The target is a bacterial tetrahydromethanopterin synthesis protein, or possibly one domain of it. Its binding site combines exposed hydrophobic side chains with arginines, spread across helices and neighboring loops.

Target sequence: MIHETVITTASSDGHPHVAPMGVRFEHGLAILAPFKPSKTLDNILETQAAVINFTTDVRIFAGCVTGAQRDWPTRAASRVGSVRLQQSLAHTELLLDHMTDDPQRPVLHMRCVHSEMHAPFGGFNRAQAAVVEGAILVSRLFMLPADKVDREMAYLQIAIDKTAGPDELAAWQWITAAVERFRATGTASESGKSSAPASSHAGTT

Starting nanobody: QVQLQESGGGLVQAGGSLRLSCAASGNIFEFDPMGWYRQAPGKEREFVAAINGDRETGYADSVKGRFTISRDNAKNTVYLQMNSLKPEDTAVYYCASLILGYWGQGTQVTVSS

Modelled complex:
């Protein structure tokens, strides 16, 4: 099971980095697989530390992908040399246990050394799920047919219309503006058809 | 505001190789789909290659198997490795931030027969 979370790290100089990332748990370890090179990987190798942030604030996912907002408020972690989101439902502080190195995608096995709950989970919201799926579409616009994007966006819009609050609406507006901007700048292209795997993946979701 | 600076263009013989670089100013490119486009004299600008934050890639059919796009987010830099170059690859090559809509000024690639 892969959890859609926000990983926070800091450089040895204390510069925070906020990255949406999938996390899995295996035998009491948190498993991260950042791409090589990446700022998240570099920060973990420098400091041996990271923080998992559990949040329903989908503006972080949309803001990172679209560029609308990437500087999210952080504060010092309590037990590790890293940062956490200032606002989240819960966070878990991590120390590097070991790494399975790889030229492209190392696997980091992290010990969970501190966890704290800040707010209760309020239940599933369909608009939050729609924003996450919309952020994925934005990252793949160059490899997807425009009519497929239109069908997927129209489906996701139903969940937005029925269940969105103000934060979900703000995130959705960033996603729709990004789609419009991509199409309007002449960066949309029929020659941008995917070369295979991404096109098949986009076709099933 | 973001600025994109291409480098690595030049003159090369057919069958040769070049590596283009695109350096970005600012703290913005880990998540952005980045791409390369080209424009030959008297032709429309055409897509060459793109890569997203998850390292998923797309290529134009005319360059597939010969060109490789990659990114180094720590350096805010995107690369285009161009192998087995042909005279029809002659163009100005532009780097772009696909979602933000920023463009570089371009770098000339000339492939002689």
């Amino acid at each position: 099971m892969i959890h859609e979370t926000v990983i926070t790290t800091a450089s040895s100089d204390g510069h925070p980095h906020v990255a949406p990332m999938g996390v899995r748990f295996e035998h009491g370890l948190a498993i991260l697989a950042p791409f090589k090179p990446s700022k998240t990987l570099d920060n973990i190798l420098e400091t041996q530390a990271a923080v998992i942030n559990f949040t329903t604030d989908v503006r972080i996912f949309a803001g990172c992908v679209t560029g609308a907002q990437r500087d999210w408020p952080t504060r010092a972690a309590s037990r590790v040399g890293s940062v956490r989101l200032q606002q989240s439902l819960a966070h878990t502080e991590l120390l590097l246990d070991h790494m399975t190195d790889d030229p492209q995608r190392p696997v980091l096995h992290m010990r969970c050394v501190h966890s704290e709950m800040h707010a209760p989970f309020g239940g599933f919201n369909r608009a939050q799920a729609a924003v996450v799926e919309g952020a994925i579409l934005v990252s793949r616009l160059f490899m997807l047919p425009a009519d497929k994007v239109d069908r997927e966006m129209a489906y996701l819009q139903i969940a937005i219309d029925k269940t969105a609050g103000p934060d979900e609406l703000a995130a959705w507006q960033w996603i729709t503006a990004a789609v419009e901007r991509f199409r309007a700048t002449g960066t949309a292209s029929e020659s941008g058809k995917s070369s295979a795997p991404a096109s098949s993946h986009a076709g099933t979701t | 505001q973001v600025q994109l600076q291409e480098s690595g263009g030049g003159l090369v013989q057919a069958g040769g190789s070049l590596r283009l670089s695109c350096a970005a100013s600012g703290n913005i490119f880990e998540f952005d789909p980045m791409g390369w486009y080209r424009q030959a004299p008297g032709k429309e600008r055409e897509f060459v290659a793109a890569i997203n934050g998850d390292r998923e890639t797309g290529y134009a059919d005319s360059v597939k198997g010969r060109f490789t796009i990659s990114r180094d987010n720590a350096k805010n830099t995107v690369y285009l490795q161009m192998n087995s170059l042909k005279p029809e690859d002659t163009a100005v090559y532009y780097c772009a931030s696909l979602i933000l809509g920023y463009w570089g000024q371009g770098t000339q690639v000339t492939v002689s027969s």

Residues are numbered sequentially along each chain, not by an antibody scheme. Nothing here is measured: the structures are predicted, and the effect of each replacement is inferred from the computed interface.

At the start, the binder's CDR1 reaches target Pro20, Cys64 and Arg70, while CDR2 meets target Phe35 and Arg140 and CDR3 covers target Val138 and Phe182. All three loops touch target Phe142. This nanobody is the first baseline, and a design that improves on the baseline takes its place.

The first design combines Ile28Asp, Pro33Leu and Ala50Tyr. Ile28 has no steady contact, Pro33 rests on target Ser139 and Phe142, and Ala50 meets the same ring. The design underperforms badly in silico, with no reliable binding pose. Larger side chains may crowd Phe142, though the replacements cannot be judged separately.

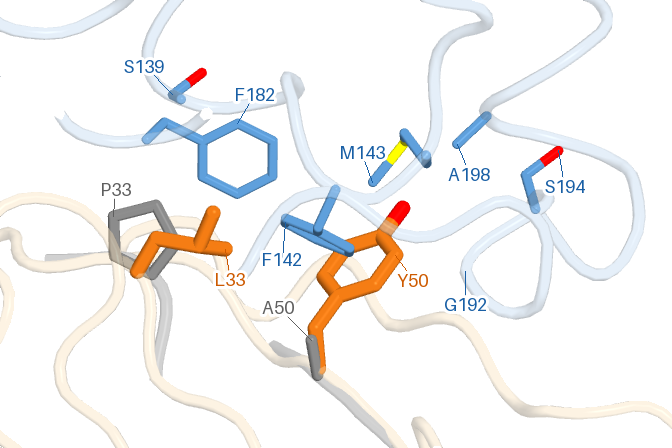
Pro33Leu and Ala50Tyr are overlaid near target Ser139 and Phe142, with old side chains gray, new ones orange and target residues blue. Each close-up shows one of several predicted models, with close polar atoms joined by dashes; the description keeps to bonds found in a majority of the models.

Next come Phe31Trp, Leu98Arg, Leu100Ile and Gly101Ile. Phe31 lies against target Ala19, Pro20 and Cys64, and Leu98 against target Phe142 and Phe182, while the others make little or no contact. A weaker binder is expected. The pose shifts, Trp31 hydrogen-bonds to the target's Pro20 backbone, and Arg98 keeps only Phe182. A charged group plausibly suits that aromatic patch less than leucine does.

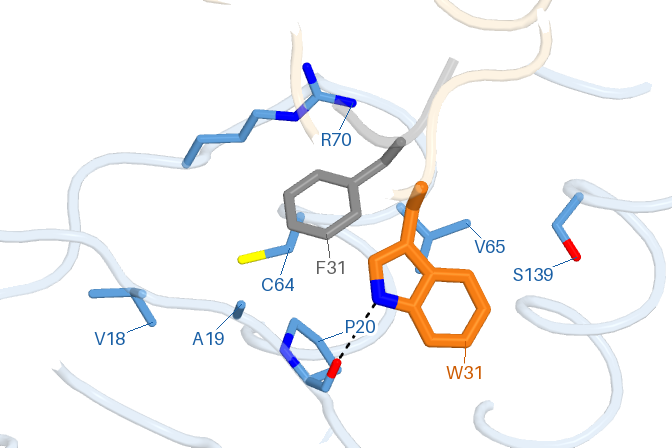
Phe31Trp is shown beside target Pro20, Cys64 and Val65.

Asp32Met, Asn52Ser, Asp54Trp and Leu100Asn follow. Asp32 forms a salt bridge with target Arg70, Asn52 hydrogen-bonds to the target's Ser139 backbone, Asp54 touches target Phe35, and Leu100 only grazes the surface. Predicted binding is much weaker, and no dependable pose emerges. Losing the polar links may leave the loops poorly anchored.

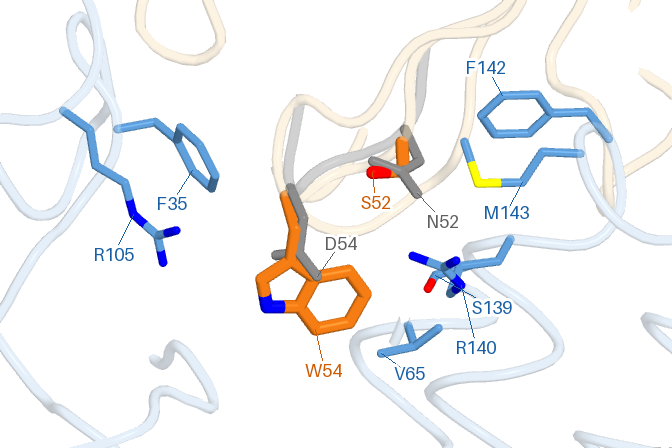
Asn52Ser and Asp54Trp appear with target Phe35, Ser139 and Arg140.

Asn52Glu alone changes a residue that both bonds to target Ser139 and leans on Phe142. This design also underperforms severely in silico and cannot be placed with confidence. Glutamate is longer, is charged and lacks asparagine's hydrogen-bond donor, so it probably fits poorly between backbone and an aromatic ring.

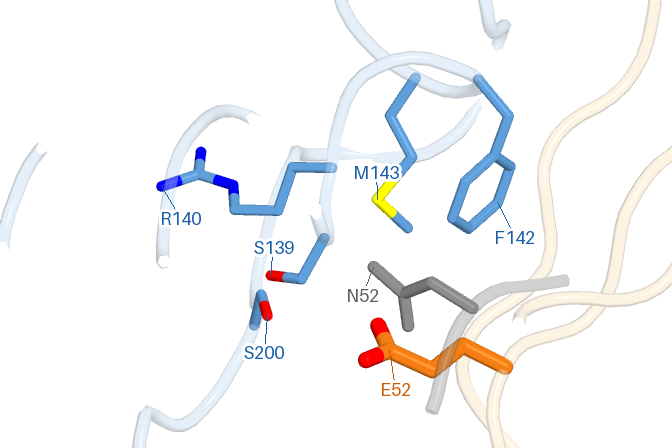
Asn52Glu is drawn near target Ser139, Arg140 and Phe142.

Another design carries Glu30Trp, Gly53Leu, Arg55Met and Ile99Trp. Glu30 hydrogen-bonds to target His17, Gly53 skims target Phe35, Arg55 contacts target Phe35 and Pro37, and Ile99 nestles among target Thr66, Val138 and Phe182. It is expected to be a far weaker binder. No trustworthy pose is available to explain why, although tryptophan could overfill the space around position 99.

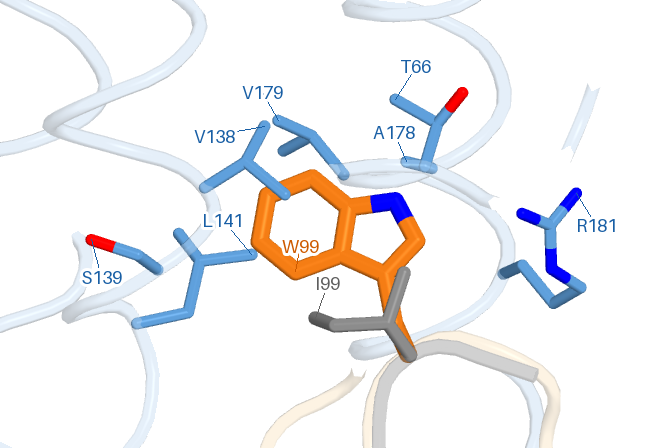
Ile99Trp is overlaid among target Thr66, Val138 and Arg181.

Phe31Leu, Asp32Tyr, Asn52Phe and Arg55Met alter residues whose target partners include Pro20, Arg70, Ser139 and Phe35, respectively. In silico, the combination falls far below the baseline and finds no settled pose. Every design that replaces Asn52 fares this way, which suggests that its small amide matters.

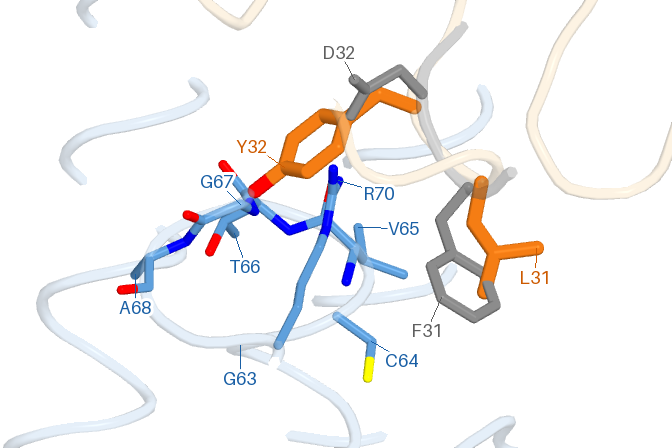
Phe31Leu and Asp32Tyr are overlaid near target Cys64, Val65 and Arg70.

The next set is Glu30Asp, Asp54Glu, Arg55Gly and Leu98Val. Glu30 reaches target His17, Asp54 and Arg55 share target Phe35, and Leu98 spans target Phe142 and Phe182. The design underperforms in silico. Asp30 turns to target Ser38 and Lys39 and Glu54 stays on Phe35, but Gly55 hardly reaches that ring and Val98 loses Phe142. Shorter side chains may leave these aromatics less well covered.

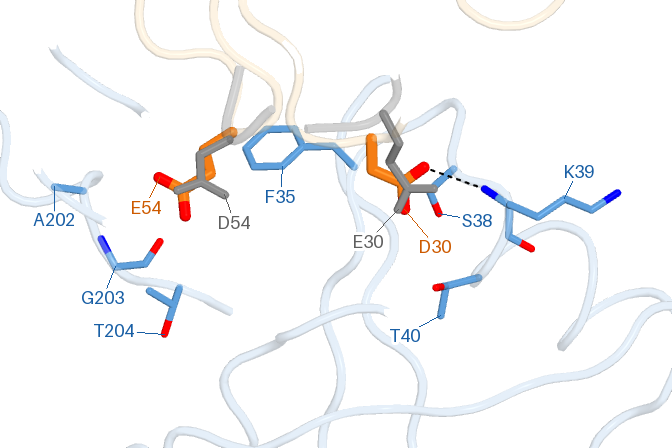
Glu30Asp and Asp54Glu are shown with target Phe35, Ser38 and Lys39.

Ile51Leu, on its own, changes a CDR2 residue that only brushes target Phe142. It outperforms the baseline in silico and is carried forward. Leu51 makes no closer contact, but the pose shifts: binder Asn27 and Glu30 gain target Ser38, while binder Asp32 loses its salt bridge to target Arg70. The benefit is presumably indirect, perhaps through how CDR2 sits.

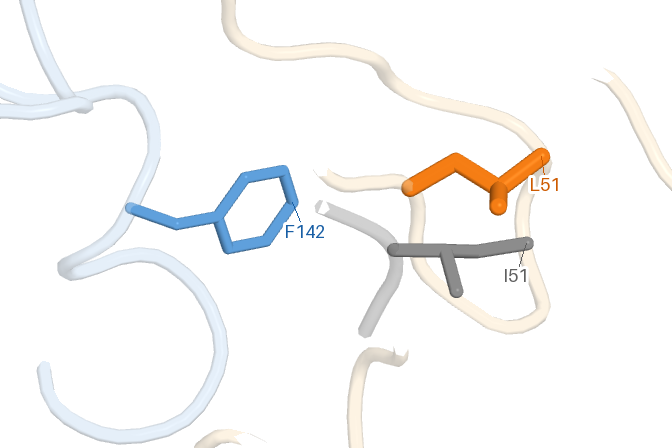
Ile51Leu is shown with target Phe142.

On this new baseline come Phe29Asn, Asp54Glu, Glu56Asp and Gly58Lys. Phe29 and Gly58 scarcely touch the target. Asp54 meets target Phe35 and Arg105, and Glu56 meets target Arg140 and Met143. The design is expected to be a stronger binder, and all four replacements are kept. In a shifted pose, Asn29 hydrogen-bonds to the target backbone at Cys64 and Val65, Glu54 pairs with Arg140, Asp56 stays on Met143, and Lys58 lies against target Phe142. Putting nearly idle positions to work probably helps, though none can be credited alone.

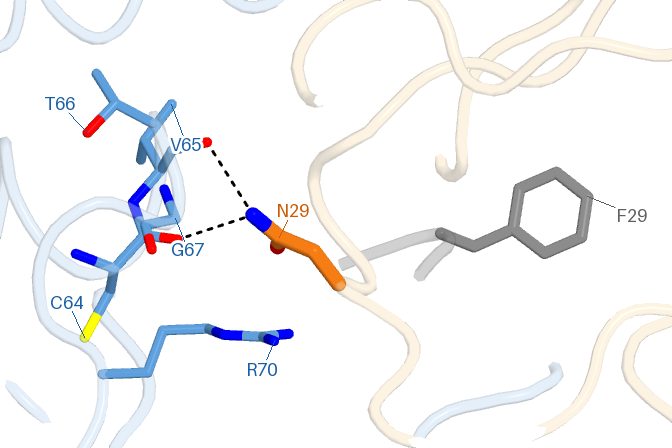
Phe29Asn is overlaid near target Cys64, Val65 and Arg70.

Ile28Leu, Glu30Tyr and Gly53Tyr are then added. The Ile28 backbone bonds to target Arg70, Glu30 bonds to target His17, and Gly53 barely reaches target Phe35. This design outperforms in silico and becomes the baseline. Leu28 keeps the backbone bond and both tyrosines settle against Phe35, with Tyr30 also bonding to its backbone and touching target Ser38. Burying an exposed phenylalanine under aromatic rings is a likely source of the gain.

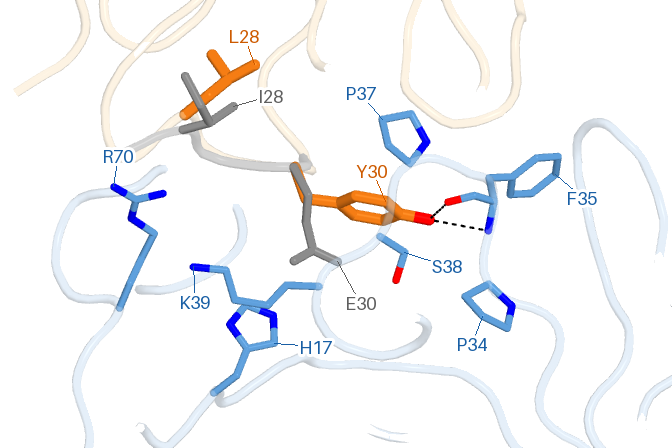
Glu30Tyr and Ile28Leu appear with target His17, Phe35, Ser38 and Arg70.

Ala50Val enlarges a side chain that sits directly on target Phe142. Much weaker binding is predicted. Val50 still touches the ring, but binder Leu98 no longer does, and binder Asn73 loses target Pro103. Together with the earlier design containing Ala50Tyr, this suggests room for little more than a methyl group.

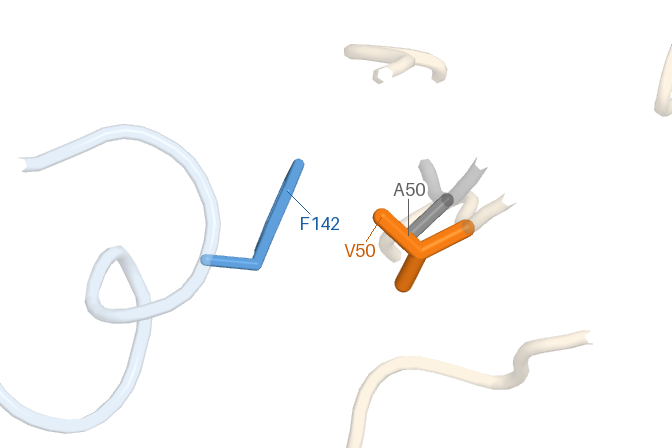
Ala50Val is drawn beside target Phe142.

Leu51Tyr, Tyr53Val and Glu54Trp all fall in CDR2. Leu51 grazes target Phe142, Tyr53 and Glu54 rest on target Phe35, and Glu54 also pairs with target Arg140. The design underperforms by a wide margin in silico. The pose moves, and although Val53 and Trp54 still touch Phe35, the salt bridge from position 54 is gone. Hydrophobic contact may be a poor substitute for it.

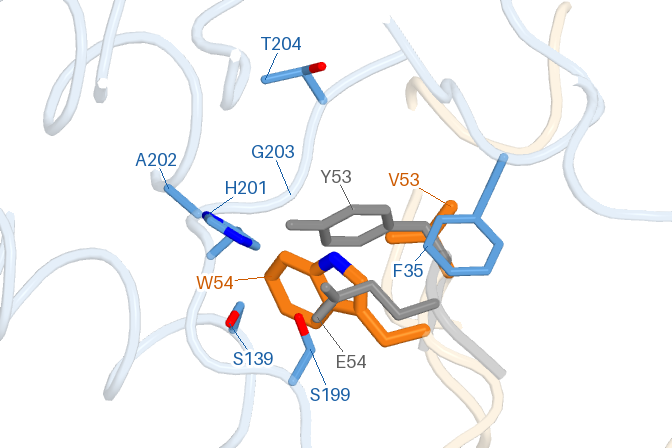
Glu54Trp and Tyr53Val are shown near target Phe35 and Ser139.

Asn29Trp, Glu54Phe and Leu98Tyr change one residue in each loop. Asn29 bonds to target Cys64 and Val65, Glu54 pairs with target Arg140, and Leu98 covers target Phe142 and Phe182. A far weaker binder is expected, and its pose is uncertain. The new rings may sacrifice polar links while adding bulk that the site cannot accommodate.

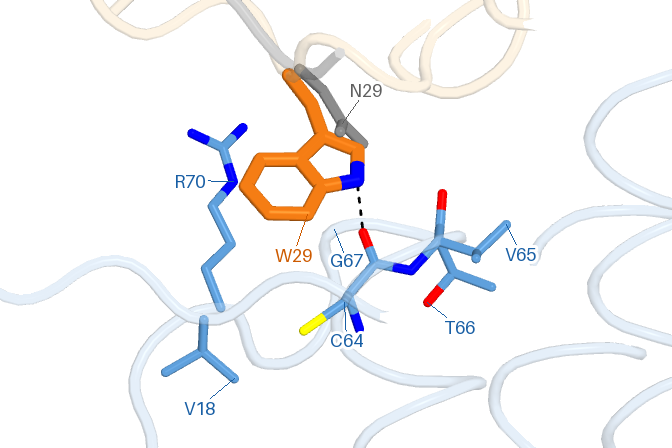
Asn29Trp appears with target Cys64, Val65 and Arg70.

Phe31Trp, Leu51Ile and Glu54Leu come next. Phe31 now sits on target Pro20, Cys64 and Val65, Leu51 skims target Phe142, and Glu54 engages target Phe35 and Arg140. In silico, the design underperforms heavily. In the altered pose, Trp31 retains only Val65, and Leu54 touches Phe35 without a salt bridge. Either loss could contribute, as could undoing the earlier gain at position 51.

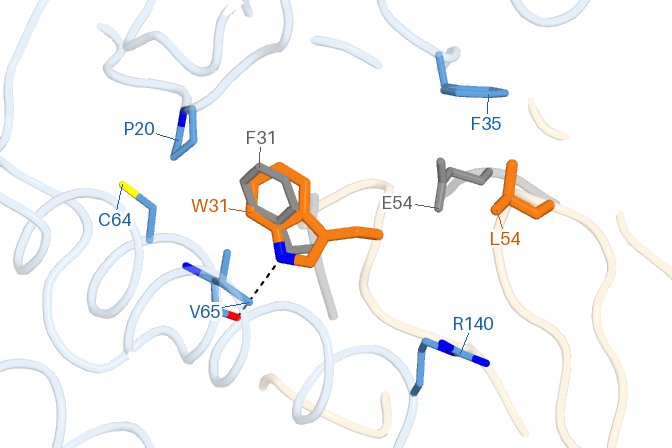
Phe31Trp and Glu54Leu are drawn with target Pro20, Phe35, Val65 and Arg140.

Leu28Ala trims a residue that hydrogen-bonds to target Arg70 through its backbone. Predicted binding is essentially unchanged, and the baseline keeps leucine. Ala28 makes the same bond, which likely explains the tolerance: a main-chain contact needs little help from the side chain.

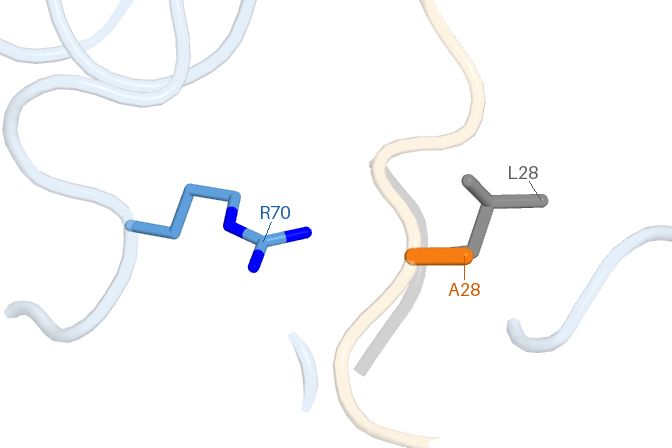
Leu28Ala is shown beside target Arg70.

Asp56Gly removes a side chain that, in the current baseline, forms a salt bridge with target Arg140 and touches Met143. The result is expected to be a much weaker binder. Gly56 makes neither contact, the pose shifts, and binder Tyr30 loses target Ser38 and its bond to the Phe35 backbone. Lost charge pairing and a more flexible loop are both plausible causes.

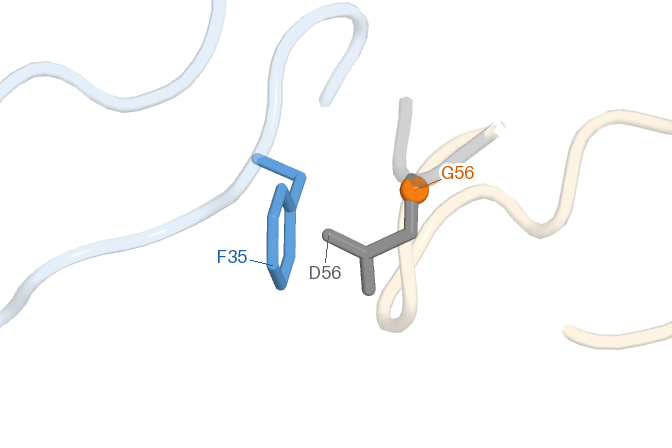
Asp56Gly is overlaid with target Phe35 in view.

Pro33His replaces a compact CDR1 residue resting on target Phe142. The design underperforms in silico. Yet His33 adds hydrogen bonds to the target backbone at Val138 and Leu141 and reaches target Phe182, while binder Leu98 loses Phe142. Extra contacts may not repay the cost of disturbing that packing or giving up proline's rigidity.

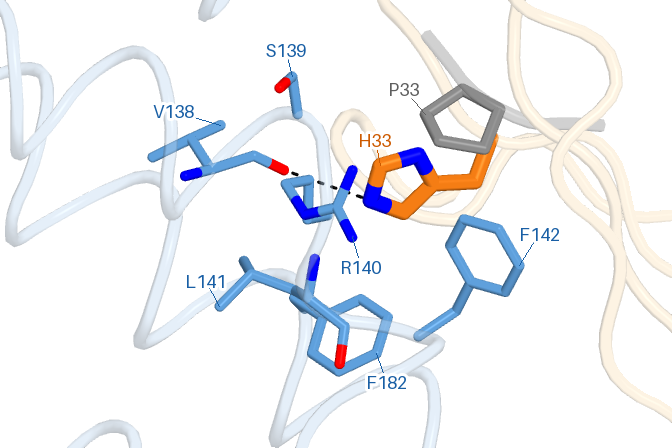
Pro33His appears among target Val138, Leu141, Phe142 and Phe182.

Leu28Tyr, Asn29Tyr and Tyr53Trp are made together. Leu28 bonds to target Arg70, Asn29 bonds to target Cys64 and Val65, and Tyr53 covers target Phe35. Binding is predicted to be far weaker. Tyr28 loses the Arg70 bond, Tyr29 spreads over target residues 64 to 67 but gives up the Cys64 bond, and Trp53 stays on Phe35. Broad packing apparently cannot replace well-placed hydrogen bonds here.

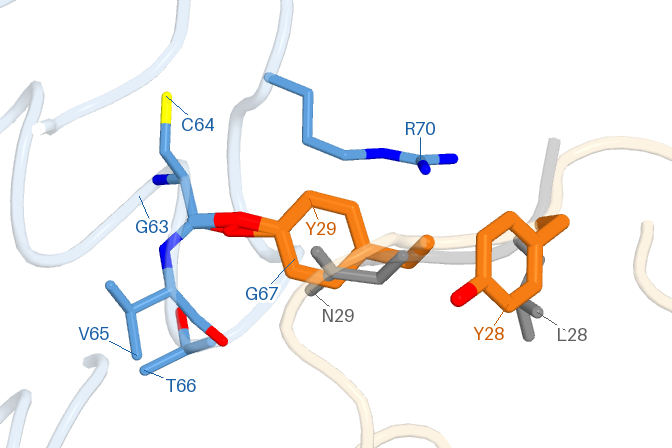
Asn29Tyr and Leu28Tyr are shown with target Cys64, Val65, Gly67 and Arg70.

The best design overall carries Ile28Leu, Phe29Asn, Glu30Tyr, Ile51Leu, Gly53Tyr, Asp54Glu, Glu56Asp and Gly58Lys. Its interface is modelled with confidence, and it is expected to be a far stronger binder than the starting nanobody.

Final sequence: QVQLQESGGGLVQAGGSLRLSCAASGNLNYFDPMGWYRQAPGKEREFVAALNYERDTKYADSVKGRFTISRDNAKNTVYLQMNSLKPEDTAVYYCASLILGYWGQGTQVTVSS

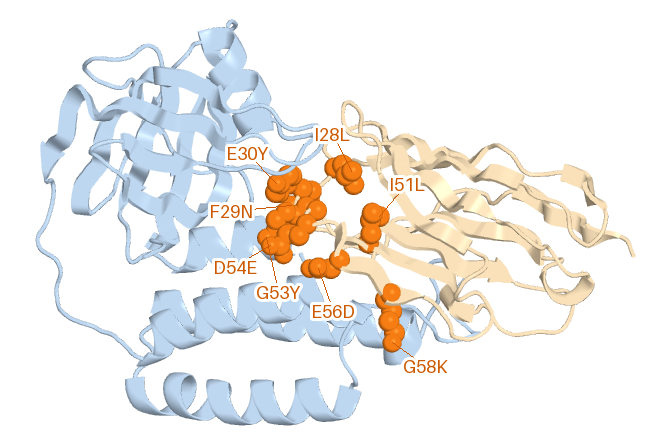
The whole final complex shows the target in pale blue and the binder in pale orange, with side chains that differ from the start as orange spheres.

The predictions favor a binder that surrounds target Phe142 closely, using Pro33, Ala50, Asn52 and Leu98, with Lys58 alongside. Single replacements support keeping the first three as they are, and favor leucine over isoleucine at binder position 51. Target Phe35 appears to welcome larger partners, namely tyrosines at binder positions 30 and 53. Target Arg140 is best met by acidic residues at binder positions 54 and 56, though only 56 is tested alone. Around target Cys64 and Val65, the favored arrangement has binder Asn29 bonding to the backbone and Phe31 supplying hydrophobic contact, with binder Ile99 on nearby Thr66 and Val138.

Binder position 28 works through its backbone and tolerates alanine. The predictions argue against adding bulk around target Phe142, removing the acids that face target Arg140, or trading the binder's Asn29 for a large aromatic residue, even when the new side chain touches more of the target.